Sequence edits in a minibinder against a HicB-like antitoxin

The target is a bacterial protein containing a HicB-like antitoxin domain.

Target sequence: MRYAVVVEKAGNNYSAYAPDLPGCIATGNTVKEAEQEIREAIKFHIEGLREDGLPVPAPASVVEYLDIAA

Starting binder sequence: SRAARRRYFLRNAWAFLELLQQFIESGGRPVTSYLRSPEEALEEARALKEAVFGKPDWGEERREPGFEERVARLRRRLLAAVAALEELVRRQ

Folding the sequences together gives this model.
């Protein structure tokens, strides 16, 4: 499965979240650390939903980088 | 079907609290695209509070050193965060 992730600078560190998995959030002191943490958070989040017999939201978000002439 | 999610990842709950705290410290200004308003942040904090104060299945994290202290501290800080967010919403 392939989930979109948003990593943002937040205060003194970085936050990461998955738009298709509400409440699935992680932080890290670097972008790379935040990416590692959200990967584990997604894995755990999905495992928890399955163990509870709840539906796992499918990956549905697409992220694009657009060049804007300004 | 209806079932409150019982399995929680303590590390994820702490990360979420850290994000809420950063939002509070900014005076309710968006510091990430995830939390965009005091009202939205309060809704998220209350949902997290209900989950954390329930009896979640923390799984393997229950065996980690300092687990009980980390849960107790998470609960205390979450209560403070909810109160702070309620005040931010009231001041709008």
């Amino acid at each position: 499965m392939r989930y979109a992730v948003v990593v943002e600078k937040a205060g003194n560190n970085y936050s990461a979240y998955a738009p298709d998995l509400p409440g699935c959030i992680a932080t890290g002191n670097t972008v790379k650390e935040a990416e590692q943490e959200i990967r584990e958070a997604i894995k755990f989040h999905i495992e928890g939903l399955r163990e509870d017999g709840l539906p796992v939201p499918a990956p549905a978000s697409v992220v694009e980088y657009l060049d804007i002439a300004a | 079907s209806r079932a409150a999610r019982r399995r929680y990842f303590l590390r994820n709950a702490w990360a979420f609290l850290e994000l809420l705290q950063q939002f509070i410290e900014s005076g309710g200004r968006p510091v990430t695209s995830y939390l965009r308003s005091p009202e939205e942040a309060l809704e998220e904090a209350r949902a997290l509070k209900e989950a954390v104060f329930g009896k979640p299945d923390w799984g393997e994290e229950r065996r980690e050193p300092g687990f009980e202290e980390r849960v107790a501290r998470l609960r205390r800080r979450l209560l403070a965060a909810v109160a702070a967010l309620e005040e931010l919403v009231r001041r709008q």

All structures, and all gains, losses and neutral effects described here, are computed rather than measured.

The first variant, Gln22Val with Thr32Tyr, is expected to weaken binding greatly relative to the starting design, which serves as the reference until a variant improves on it. In the reference, binder Gln22 in the first helix hydrogen-bonds to target Asn13, and loop residue Thr32 rests against target Glu8. The variant cannot be placed reliably on the target, so its contacts are unknown.

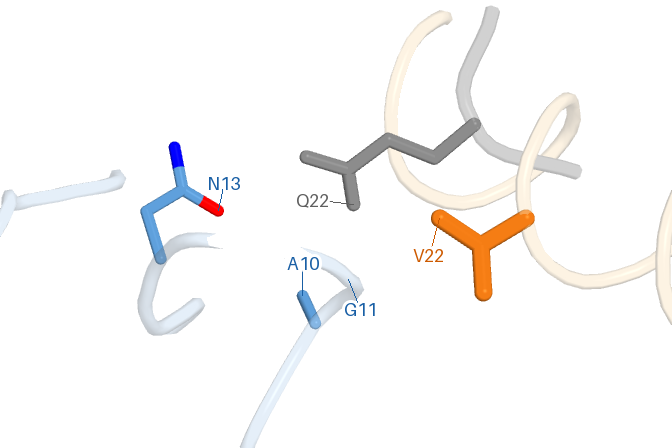
Gln22Val near target Ala10, Gly11 and Asn13, with the old side chain in gray, the new one in orange and target residues in blue. These views use one predicted model apiece and draw its polar contacts as dashes; the text counts only contacts that most of the models share.

The predicted effect of Ala4Arg, Gln22Ala and Ser33Gly on binding is negative. Binder Ala4 has no stable contact, whereas loop residue Ser33 hydrogen-bonds to target Glu8 through both backbone and side chain. Glycine removes the hydroxyl and may loosen the loop, and Ala22 lacks the amide that bonds to target Asn13, but the modelled complex is too uncertain to confirm either cause.

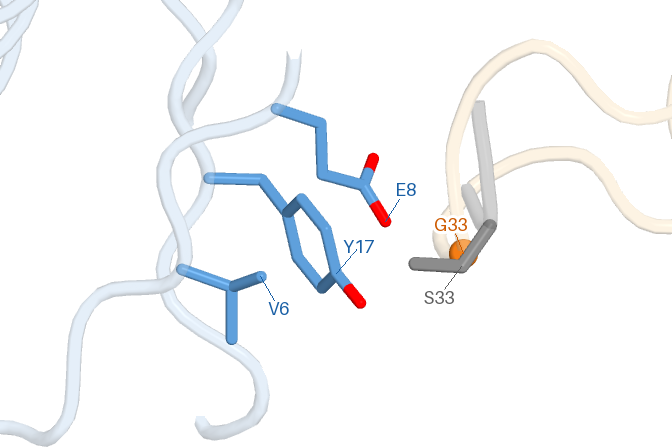
Ser33Gly with target Val6, Glu8 and Tyr17.

Within the binder, Arg7Pro and Asp57Tyr together increase predicted affinity. Both lie in loops. Arg7 gives up its packing on target Phe44 and its salt bridge to Glu51, and in a shifted pose Pro7 only grazes target Gly23. Asp57 had no lasting contact, but Tyr57 lies against target Glu47, Gly48 and Glu51, an acidic helix face that plausibly suits a neutral ring better than a carboxylate. Binder Glu18 also gains a hydrogen bond to target Asn13. This variant becomes the reference.

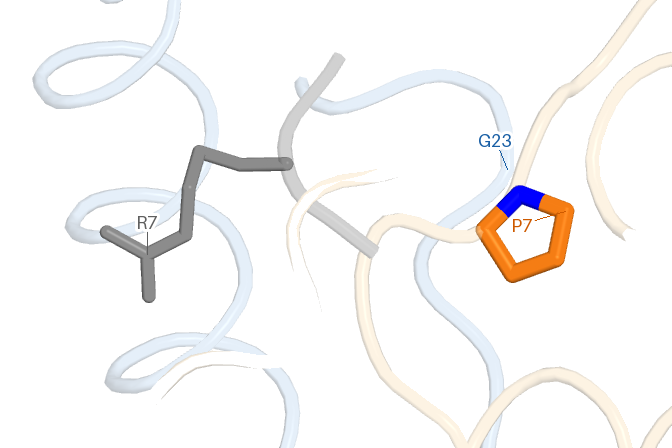
Arg7Pro beside target Gly23, with the old binder overlaid on the new pose.

With Phe9Ser and Gln22Ala in place, the binder is predicted to roughly match the reference. Loop residue Ser9 keeps the contact with target Phe44 but not Ala41, and Ala22 loses hydrogen bonds to target Gly11, Asn12 and Asn13. New contacts elsewhere, including binder Pro7 with target Leu49 and binder Tyr8 with target Gly23, may compensate. Neither edit is carried forward from this variant.

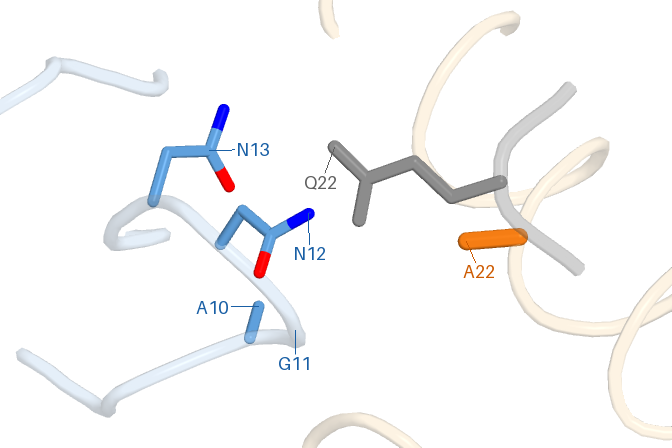
Gln22Ala with target Ala10, Gly11, Asn12 and Asn13.

The computed outcome for Phe9Ser, Ala15Arg and Tyr57Val is a large loss against the reference. No dependable pose emerges. Because Ser9 is tolerated in the preceding variant, the likelier causes are removal of the Tyr57 ring or the long, charged arginine where binder Ala15, in the first helix, meets target Ala26.

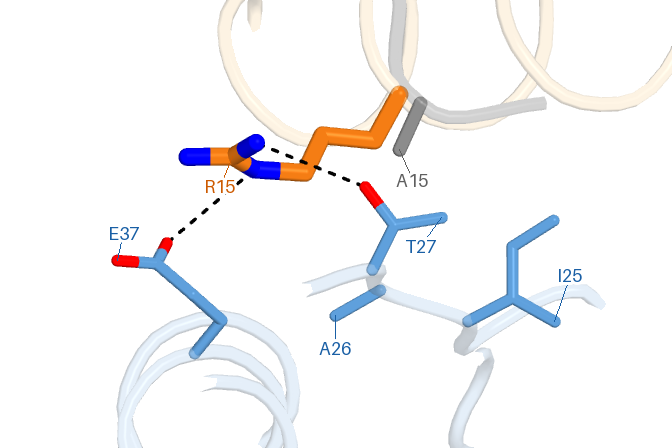
Ala15Arg with target Ile25, Ala26, Thr27 and Glu37.

For Pro7Leu with Asn12Ile, predicted affinity is diminished. Leu7 finds no stable partner. In the first helix, Ile12 packs against target Ile25 and Ala41, but its hydrocarbon side chain cannot reproduce the asparagine's hydrogen bonds to the backbone of target Gly23 and Ile25. The pose also shifts, drawing binder Phe9 off target Phe44 and binder Tyr57 off target Glu47 and Gly48.

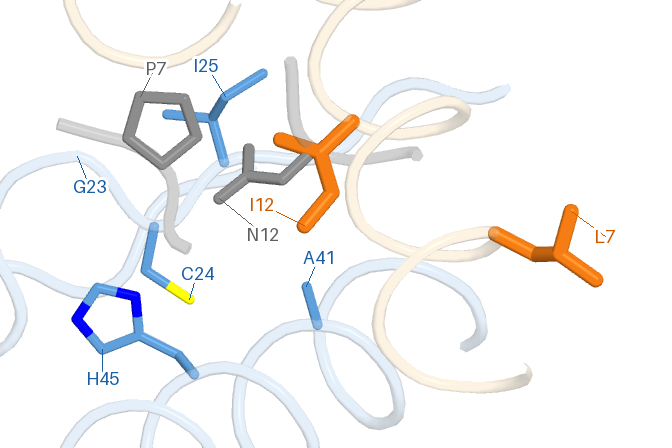
Asn12Ile and Pro7Leu with target Gly23, Cys24, Ile25, Ala41 and His45.

Arg6Leu, Arg11Ala and Phe16Leu are expected to weaken binding. The two arginines touch the target only lightly, and their replacements make no steady contact. Leu16, in the first helix, still meets target Ile25, although the smaller side chain may cover it less well. As the binder shifts, its Phe9 leaves target Phe44 and its Leu19 leaves target Thr27.

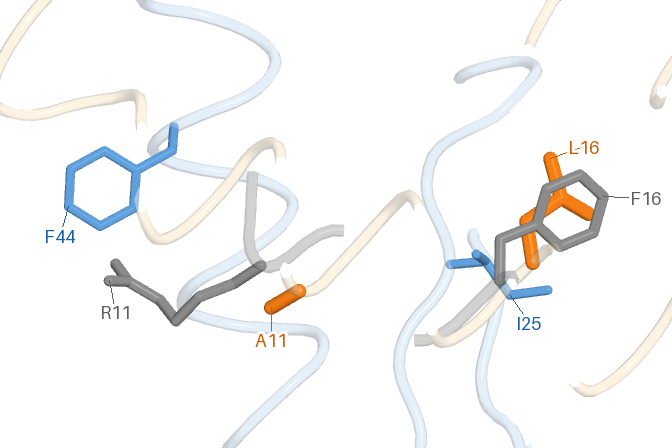
Phe16Leu and Arg11Ala with target Ile25 and Phe44.

The modelled effect of Phe9Trp with Asn12Gln on binding is positive. The larger ring of Trp9 retains target Ala41 and Phe44 and also reaches Glu40. Gln12 exchanges hydrogen bonds to the target backbone for light contacts around target Ile25 and Ala41. Broader packing may outweigh those bonds, but the contributions of the two edits cannot be separated. Both enter the reference.

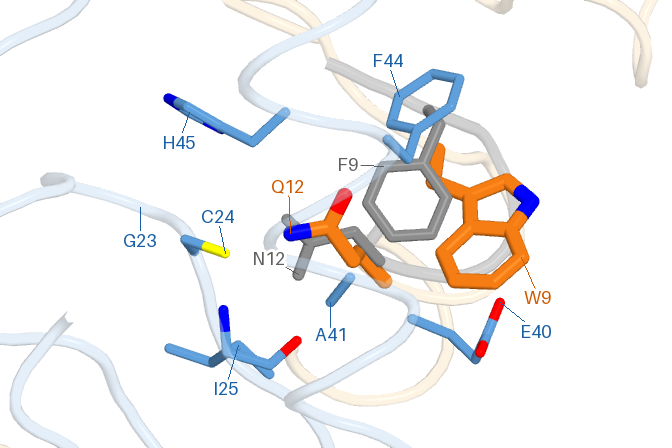
Asn12Gln and Phe9Trp with target Gly23, Ile25, Glu40, Ala41 and Phe44.

Within the binder's loops, Ala4Val and Thr32Ile decrease predicted affinity. Position 4 remains without a stable partner, while Ile32 turns glancing contacts with target Glu8 and Ala10 into closer packing. The contacts do not explain the loss.

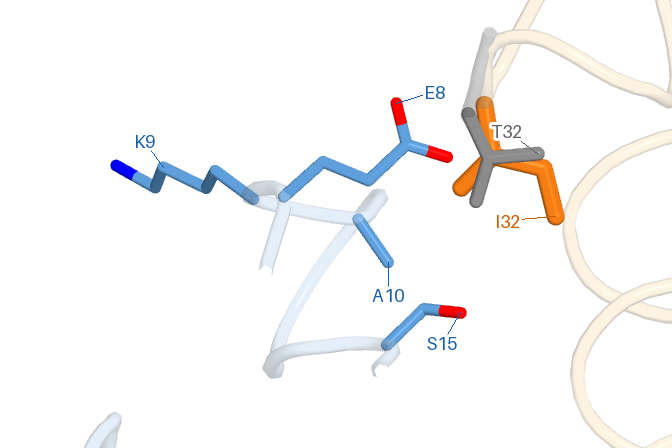
Thr32Ile with target Glu8, Lys9, Ala10 and Ser15.

With Gln12Asn and Phe16Ala in place, the binder is predicted to underperform the reference. Binder Asn12 recovers its hydrogen bond to the backbone of target Ile25. Ala16 still touches Ile25, but a methyl group probably buries less of this hydrophobic residue than a phenyl ring does. Binder Trp9 also loses target Ala41, and binder Arg11 loses its salt bridge to target Glu37.

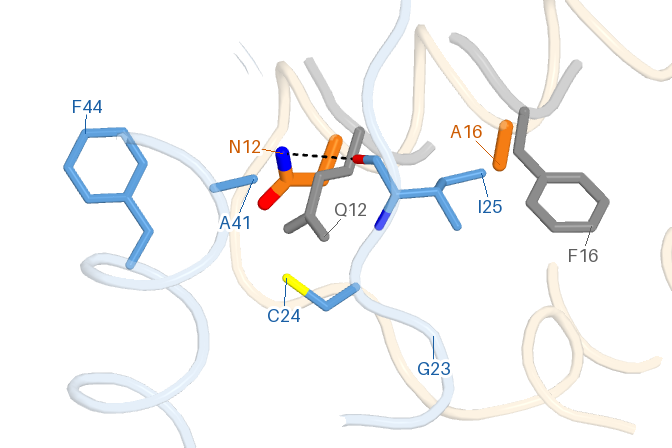
Gln12Asn and Phe16Ala with target Gly23, Cys24, Ile25, Ala41 and Phe44.

Against the reference, the computed outcome for Phe16Arg with Tyr57Gln is a large loss. Tyr57 spans target Phe44, Glu47, Gly48 and Glu51, whereas Gln57 only brushes Glu51. Arg16 remains on target Ile25 but brings a charge to a nonpolar contact. The removal of either aromatic ring could contribute.

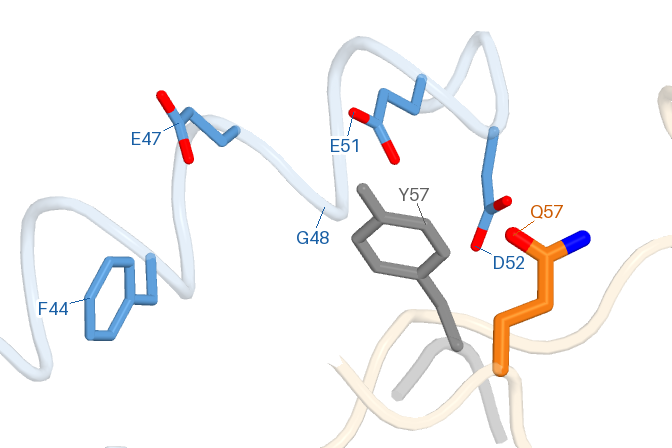
Tyr57Gln with target Phe44, Glu47, Gly48, Glu51 and Asp52.

For Pro7Arg with Trp9Arg, modelled affinity falls below that of the reference. Pro7 by now sits against target His45, Gly48 and Leu49. Arg7 instead contacts target Phe44 and Gly48 and forms a salt bridge with Asp52, while Arg9 keeps only target Phe44. The new charge pair apparently does not repay the lost packing.

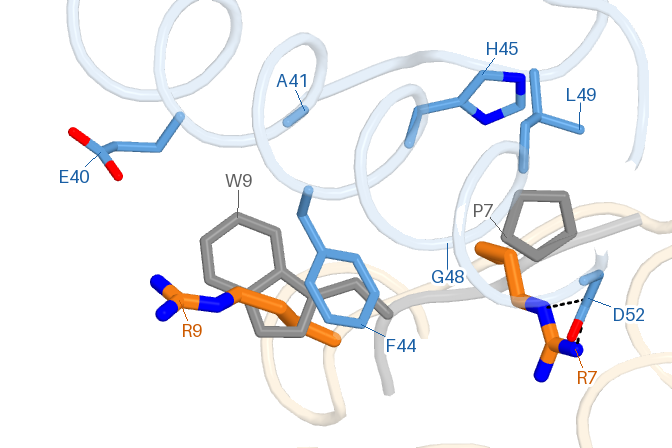
Pro7Arg and Trp9Arg with target Glu40, Ala41, Phe44, His45, Gly48, Leu49 and Asp52.

Ala4Tyr, Arg6Asn and Tyr8Val, all in the binder's N-terminal loop, are expected to weaken binding. Tyr4 grazes target Gly23 and Ile25, position 6 trades a faint contact with target Pro22 for one with Leu49, and Val8 loses the tyrosine's light touch on target Gly23 and Phe44. Such marginal contacts offer no clear explanation.

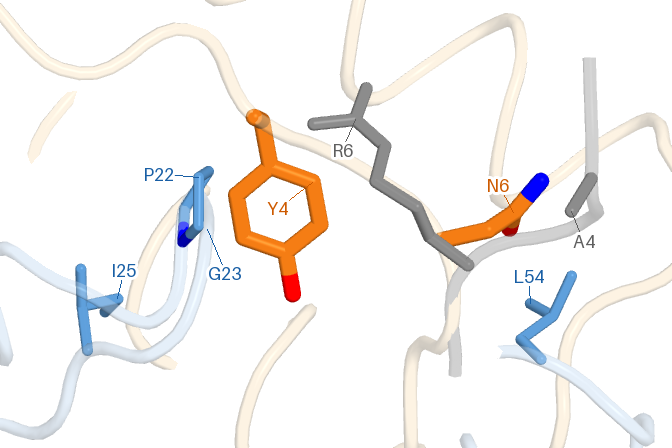
Arg6Asn and Ala4Tyr with target Pro22, Gly23, Ile25 and Leu54.

The predicted effect of Trp9Ser, Ala15Gln and Arg29Pro on binding is positive. Where Ala15 simply rests on target Thr27, Gln15 packs against target Ala26 and Thr27 and hydrogen-bonds to the Thr27 backbone and to Glu37. Its neutral amide thus links a target strand and helix, a plausible source of the gain, although no variant isolates it. Ser9 keeps only target Phe44, and position 29 stays off the interface. Binder Arg6 and Tyr8 also settle onto target Gly23. All three edits enter the reference.

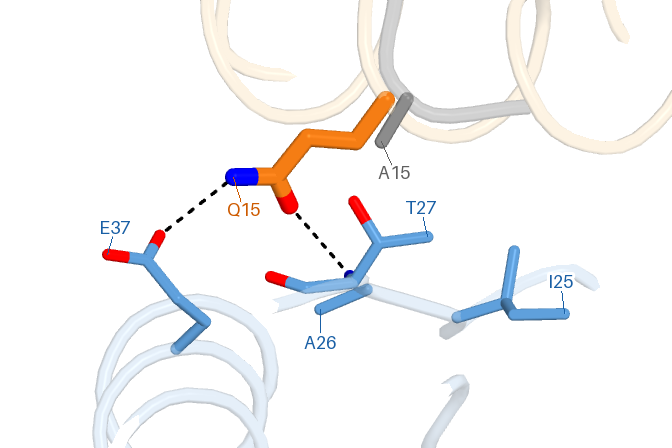
Ala15Gln with target Ile25, Ala26, Thr27 and Glu37.

Within the binder, the loop edits Arg6Val and Gly59Glu decrease computed affinity. Arg6 lies along target Pro22 and Gly23, while the shorter Val6 only skims Gly23 and His45. Glu59 has no stable contact, and nearby binder Tyr57 loses its hold on target Glu47 and Glu51, perhaps through charge repulsion or a change in loop shape.

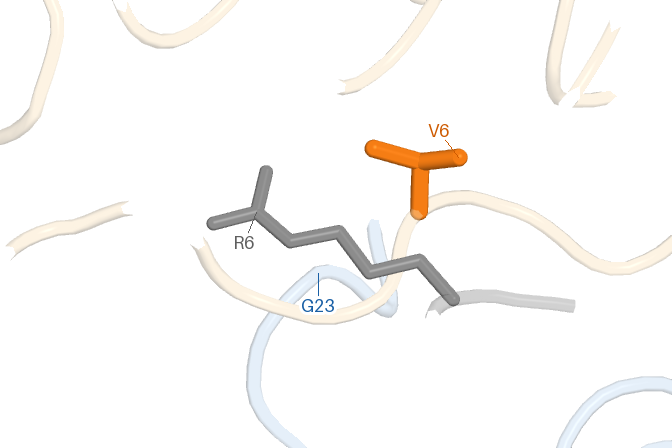
Arg6Val beside target Gly23, with the old binder overlaid on the new pose.

With Pro7Leu and Tyr8Ser in place, the binder is predicted to fall far short of the reference. Of the proline's packing on target His45, Gly48 and Leu49, Leu7 retains only a slight contact with His45. Tyr8 hydrogen-bonds to the backbone of target Gly23, whereas Ser8 bonds to that of Ala41 and packs on the target helix. Binder Tyr57 also loses target Phe44. These changes suggest an unfavorable rearrangement of the N-terminal loop.

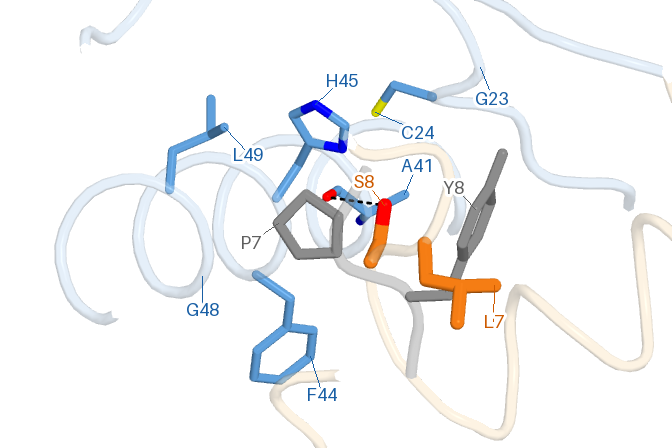
Tyr8Ser and Pro7Leu with target Gly23, Ala41, Phe44, His45, Gly48 and Leu49.

The modelled outcome for Pro7Arg with Tyr34Ile is a large loss. Arg7 forms salt bridges with target Glu51 and Asp52 but abandons His45 and Leu49. Loop residue Ile34 preserves packing on target Tyr17 and Ile25 but lacks the tyrosine's hydrogen bond to the Gly23 backbone. Binder Tyr8 also leaves target Gly23, so the loss may reflect weaker anchoring there as well as removal of the proline.

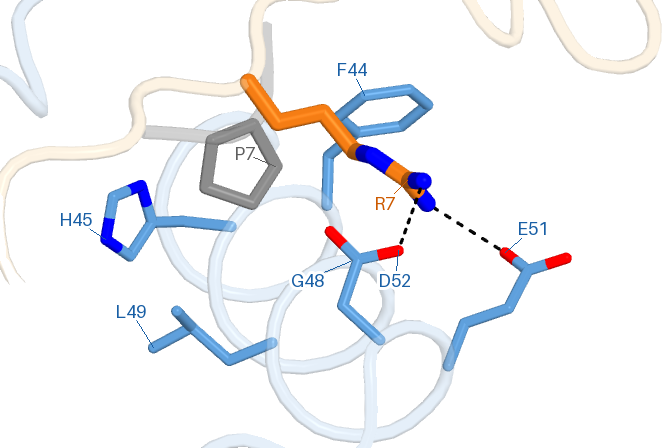
Pro7Arg with target Phe44, His45, Gly48, Leu49, Glu51 and Asp52.

The best design overall is the last reference, which is predicted to bind far better than the starting design. Its net edits are Arg7Pro, Phe9Ser, Asn12Gln, Ala15Gln, Arg29Pro and Asp57Tyr.

Final binder sequence: SRAARRPYSLRQAWQFLELLQQFIESGGPPVTSYLRSPEEALEEARALKEAVFGKPYWGEERREPGFEERVARLRRRLLAAVAALEELVRRQ

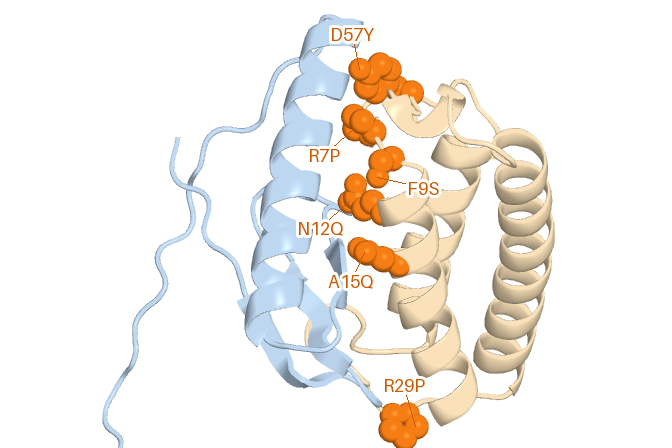
The final complex, with the target in pale blue, the binder in pale orange and side chains that differ from the start as orange spheres.

Because every variant combines edits, the preferences at single positions are inferences. Along the target helix from Phe44 to Glu51, the predictions favor close packing by neutral rings, with proline at binder position 7 and tyrosine at 57. Along target Gly23 to Thr27, they favor side chains that hydrogen-bond to the backbone, namely binder Tyr8, Gln12, Gln15 and Tyr34, together with an aromatic Phe16 over target Ile25 and a long Arg6 beside target Pro22. Binder Thr32 and Ser33 supply small polar side chains at target Glu8, and binder Arg11 pairs with target Glu37. Binder position 9 accepts either serine or an aromatic residue, and Gln22 appears dispensable in at least one setting.

The predictions disfavor variants that put leucine or arginine in place of binder Pro7, remove the rings at positions 8, 16, 34 or 57, or introduce isoleucine at 12, arginine at 15 or a bulkier residue at 32. They also give no support to trading close packing on the target helix for salt bridges to its acidic residues.